The target was the carrier domain-containing protein from Nocardia.

Target sequence: MRQRSSVEGRWSDPTSAAVTAIAELLGVPADQVSVTSPFNDLGLSSVQLARLTAVLEDALGVSISLTDLFDHPDIERLVEHTATR

Starting minibinder sequence: SPQELLTLLDEQRRYYQFAEDVLARARGTSDILGAEVSIQMRLDFIKGFIQEVQAMPGLSDLVKQRLQELIDKHAEVTKAFDDKVATARANNQ

All structures and binding outcomes described here were computed predictions, and none was measured.

## Trial 1: R42D+E52R

With R42D+E52R, the predicted association seemed to deteriorate. On the binder's second helix, R42 had formed a salt bridge with target D71 and contacted T67 and F70, while binder E52 had hydrogen-bonded to target S45 and the backbone of S46 and V47. The variant could not be placed reliably. Both charge reversals plausibly disrupted polar pairings, but their effects were inseparable.

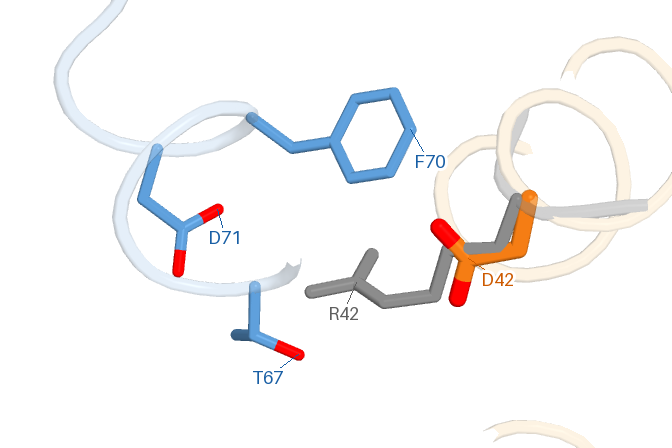
R42D is overlaid on the earlier pose near target T67, F70 and D71, with the old side chain gray, the new one orange and target residues blue. These views use one predicted model apiece and draw its polar contacts as dashes; the description keeps to bonds found in a majority of the models.

## Trial 2: L8Q+M41W+E52S

L8Q+M41W+E52S was predicted to be unfavorable for binding. Binder L8, on the first helix, had rested against target A50 and R51, and binder M41 had only grazed target F70. No dependable pose emerged. Added polarity at 8, added bulk at 41 or the lost carboxylate at 52 could each have contributed.

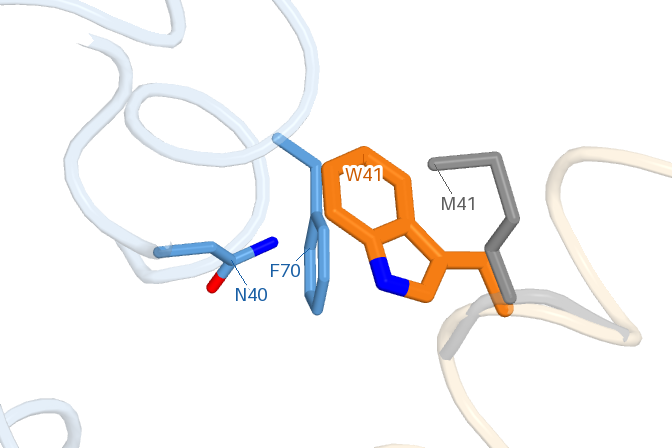
M41W is overlaid on the earlier pose beside target N40 and F70.

## Trial 3: L8I+E52W

Following L8I+E52W, the binder was expected to bind less tightly, and its placement was again uncertain. Isoleucine kept position 8 hydrophobic, but tryptophan could not accept hydrogen bonds as glutamate had. All three variants so far had replaced binder E52, which suggested its importance without isolating it.

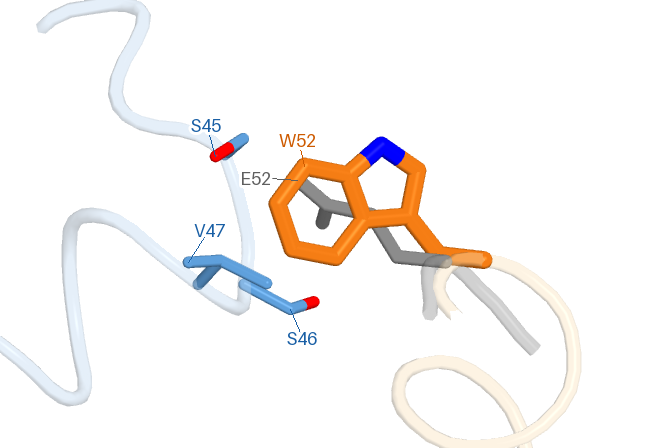
E52W is overlaid on the earlier pose near target S45, S46 and V47.

## Trial 4: Y15I

Predicted affinity after Y15I stood above that of the baseline, the best design so far. On the binder's first helix, tyrosine had contacted target L66 and hydrogen-bonded to its backbone. Isoleucine gave up that bond but touched both L66 and F70, suggesting that nonpolar contact mattered more here. The change was carried forward.

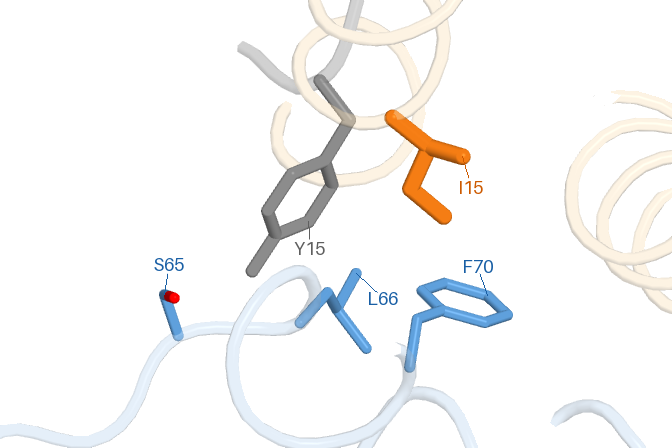
Y15I is shown with target S65, L66 and F70.

## Trial 5: F45T

The computed verdict on F45T was greatly reduced binding. Binder F45, on the second helix, had lain against target L49, A50, L66 and F70, and the variant had no trustworthy pose. In this baseline, a small polar side chain probably left too much of that hydrophobic patch uncovered.

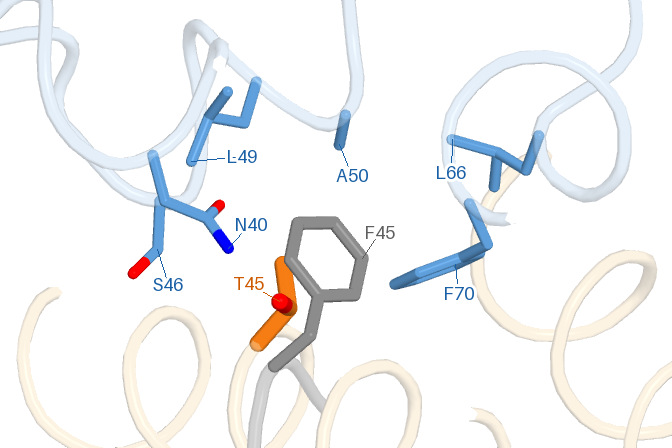
F45T is overlaid on the earlier pose among target N40, S46, L49, A50, L66 and F70.

## Trial 6: L8H+I15F+F45L

With L8H+I15F+F45L, the modelled association seemed to deteriorate sharply. The three binder residues had together covered target L49, A50, R51, L66 and F70, and their replacements could not be located with confidence. Losing the ring at 45 was a possible cause, though the other changes could not be excluded.

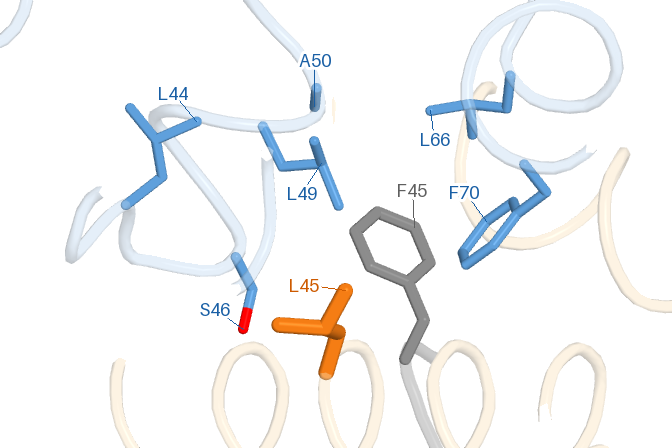
F45L is shown with target L44, S46, L49, A50, L66 and F70.

## Trial 7: E11K

E11K was predicted to be unfavorable for binding. Binder E11, on the first helix, had only brushed target A50, T53 and L66, whereas lysine formed a salt bridge with target E57. These contacts did not explain the decline, and the baseline was kept.

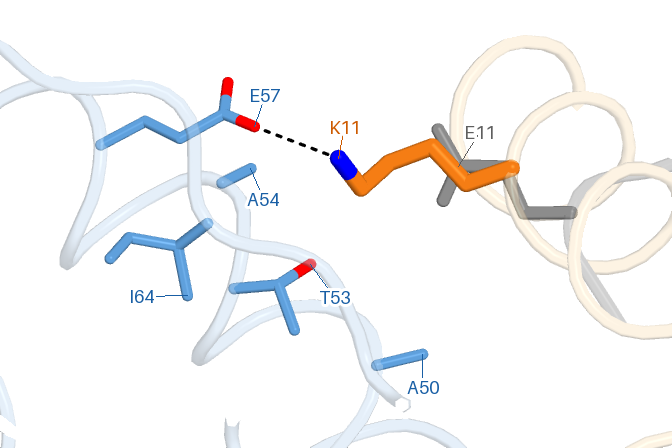
E11K is shown with target A50, T53, A54, E57 and I64.

## Trial 8: L8P+R14I

Following L8P+R14I, the binder was expected to bind far more tightly. Binder P8 lacked leucine's contacts with target A50 and R51, while I14 reached target L66 where arginine had made no lasting contact.

The pose also shifted. The salt bridge to target R51 passed from binder E4 to E11, binder I15 moved from target L66 to A50, and binder F45 lost contact with A50. Proline disrupts helices and may have reshaped the start of the first one, but neither change was tested alone. Both entered the baseline.

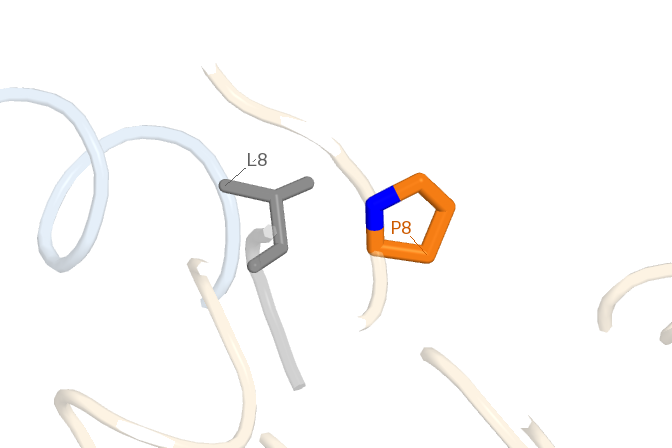
L8P is shown with the old binder overlaid on the new pose, with no target residue near enough to draw.

## Trial 9: R25E+R42Q

Predicted affinity after R25E+R42Q stood far below that of the baseline. Binder R25 and R42, one on each interface helix, had both formed salt bridges with target D71. E25 made no persistent contact, and Q42 retained only the contact with target F70. Depriving D71 of both positive partners probably accounted for the loss.

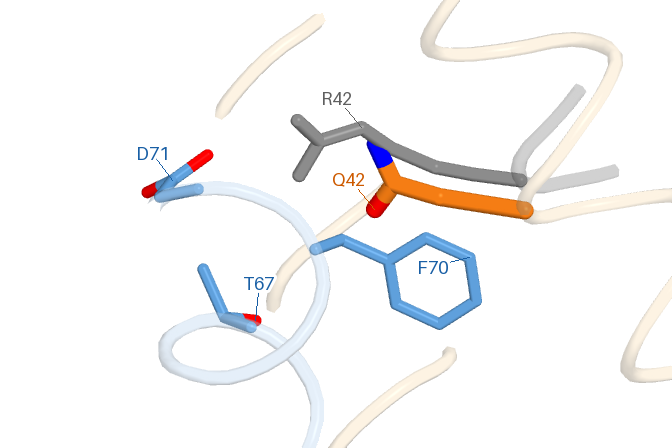
R42Q is shown with target T67, F70 and D71.

## Trial 10: F49M

The computed verdict on F49M was greatly reduced binding. Binder F49, on the second helix, had leaned against target S46 and V47, and the variant could not be positioned reliably. Methionine is also hydrophobic, so the site appeared to depend on the broad, rigid ring.

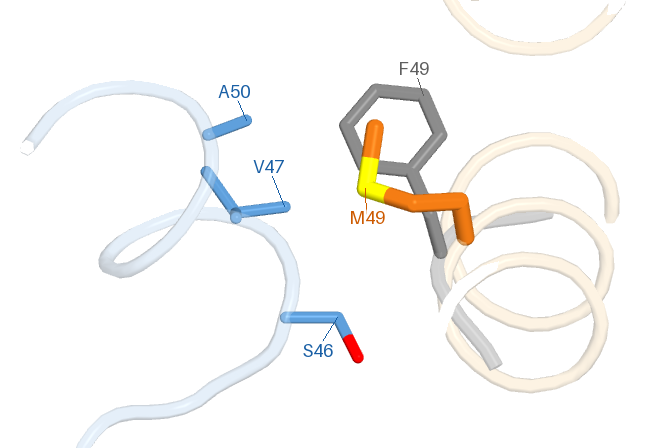
F49M is shown with target S46, V47 and A50.

## Trial 11: I14R+I15F+D31N

With I14R+I15F+D31N, the predicted association seemed to improve. The restored binder R14 gave up isoleucine's contact with target L66, but formed a salt bridge with E57 and hydrogen bonds to T53 and the I64 backbone. Binder F15 spanned target S46, A50 and L66, where isoleucine had reached only A50. Binder position 31, in a loop, made no stable contact either way.

Elsewhere, binder D21 met target T67, binder E11 met target A50, and binder F45 exchanged target L66 for N40. The earlier shift in pose may have let arginine reach these partners, although no change could be credited individually. All three were carried forward.

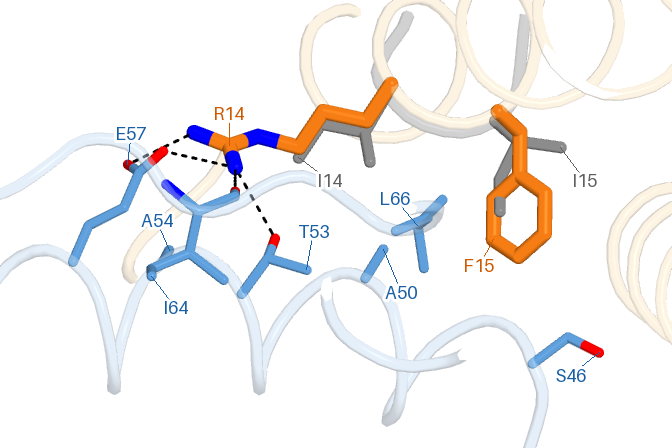
I14R+I15F is shown with target S46, A50, T53, A54, E57, I64 and L66.

## Trial 12: E52K

E52K was predicted to be unfavorable for binding. Lysine still touched target V47 but lost the hydrogen bonds to S45, S46 and V47, and binder M41, F45 and F49 also lost contacts. Backbone amides at the start of a helix, as at target S46 and V47, generally favor an acceptor such as a carboxylate. This fitted every replacement tried at 52.

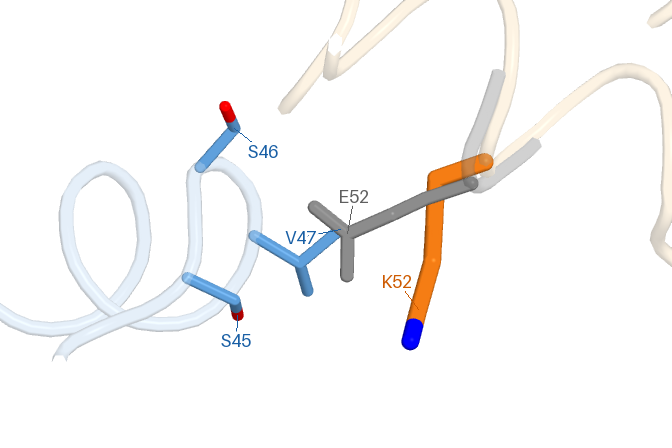
E52K is shown with target S45, S46 and V47.

## Trial 13: F49D

Following F49D, the binder was expected to bind far less tightly. Binder F49 had covered target S46 and V47, with a backbone hydrogen bond to S46, and the variant yielded no credible pose. A short, charged side chain presumably could not replace the ring against valine.

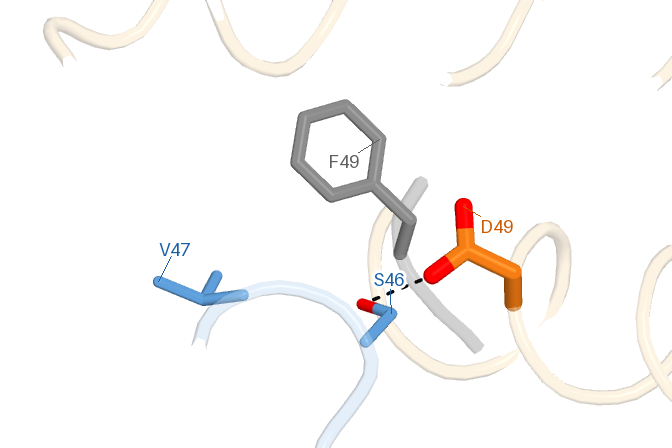
F49D is shown with target S46 and V47.

## Trial 14: R25D+R42I+F49S

Predicted affinity after R25D+R42I+F49S stood far below that of the baseline. The changes removed both arginines paired with target D71 and the ring over target S46 and V47, leaving the pose uncertain. The result agreed with trials 9, 10 and 13, without showing which loss mattered most.

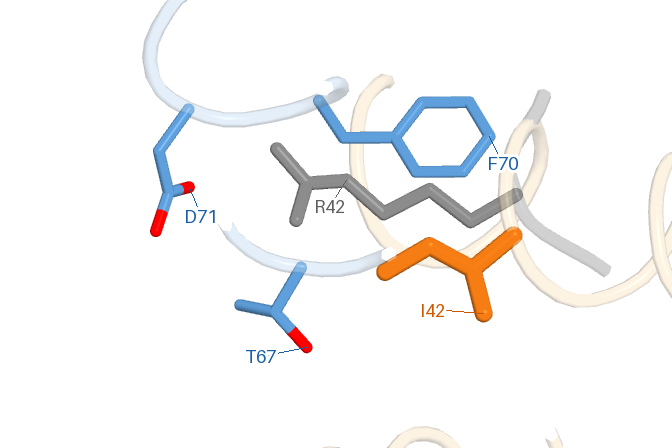
R42I is shown with target T67, F70 and D71.

## Trial 15: F18L+A35E+F45V

The computed verdict on F18L+A35E+F45V was essentially unchanged binding. On the binder's first helix, L18 kept target L66 and F70 but lost T67. Binder V45 retained target L49, F70 and a backbone hydrogen bond to S46, while side-chain contact with N40 and S46 lapsed. Binder F49 also lost contact with S46, and position 35 had no steady partner. Smaller nonpolar residues apparently sufficed in this combination, but the baseline was kept.

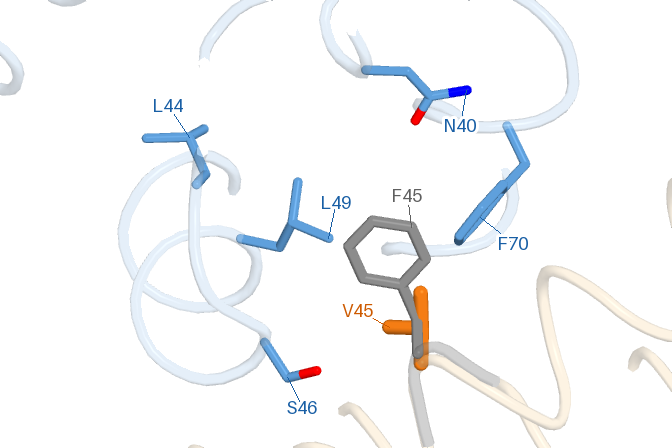
F45V is shown with target N40, L44, S46, L49 and F70.

## Trial 16: E11L+F45T

With E11L+F45T, the modelled association seemed to hold. Binder L11 lost the salt bridge to target R51 but lay against A50 and R51, and binder L6 also reached R51. Binder T45 kept only target F70 and the backbone bond to S46. The contrast with trial 5 suggested that the remodelled interface relied less on F45, or that L11 compensated. Neither change was retained.

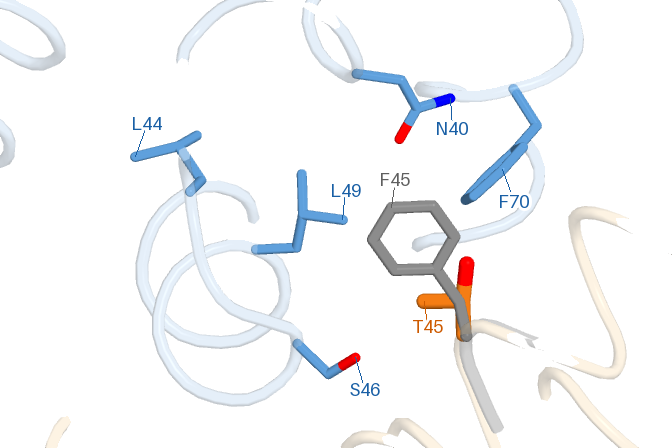
F45T is shown with target N40, L44, S46, L49 and F70.

## Trial 17: D82K

D82K was predicted to be neutral for binding. Neither residue at this position on the binder's third helix contacted the target consistently, which probably explained the indifference to charge. The baseline was kept.

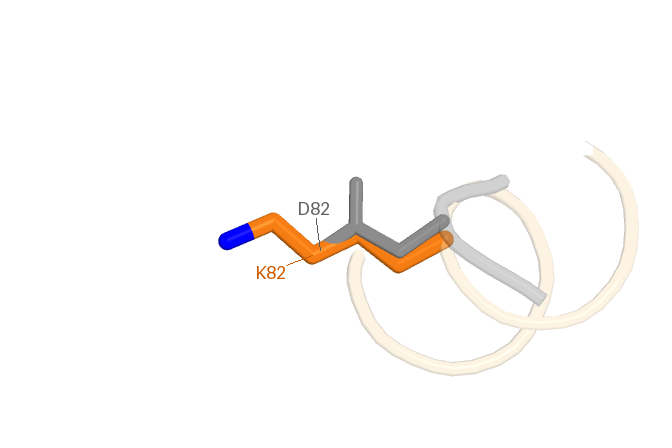
D82K is shown, with no target residue near enough to draw.

## The final design

The best design came from trial 11 and differed from the start by L8P+Y15F+D31N. Its interface was modelled with confidence, and it was predicted to bind far better than the starting design.

Final sequence: SPQELLTPLDEQRRFYQFAEDVLARARGTSNILGAEVSIQMRLDFIKGFIQEVQAMPGLSDLVKQRLQELIDKHAEVTKAFDDKVATARANNQ

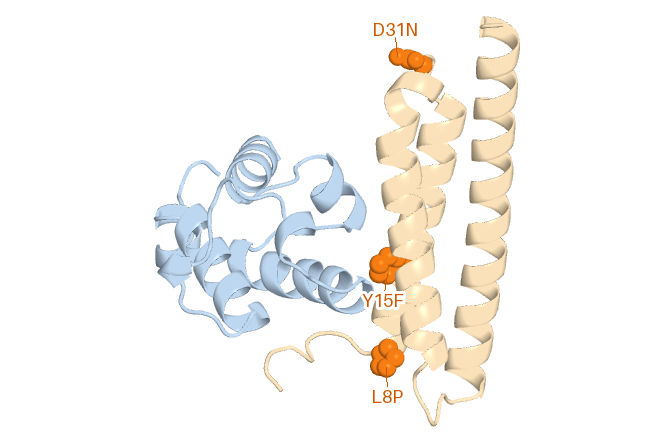
The final complex is shown with the target pale blue, the binder pale orange and side chains differing from the start as orange spheres.

The predictions favored a nonpolar center bordered by specific polar pairings. Binder F15, F18, M41 and F45 covered the surface around target L49, A50, L66 and F70. Smaller residues at 18 and 45 were tolerated in combinations on the final baseline, although shrinking 45 had been costly earlier. Position 49 was stricter, favoring phenylalanine against target S46 and V47.

At the edges, the predictions favored glutamate at binder position 52 for target S45 to V47, and arginines at 25 and 42 for target D71. The best pose, with proline at binder position 8, also paired binder R14 with target E57 and binder E11 with target R51, though the latter bridge appeared replaceable. The predictions argued against replacing binder F49 or E52, removing both positive partners of target D71, and assuming that a new salt bridge alone would improve binding.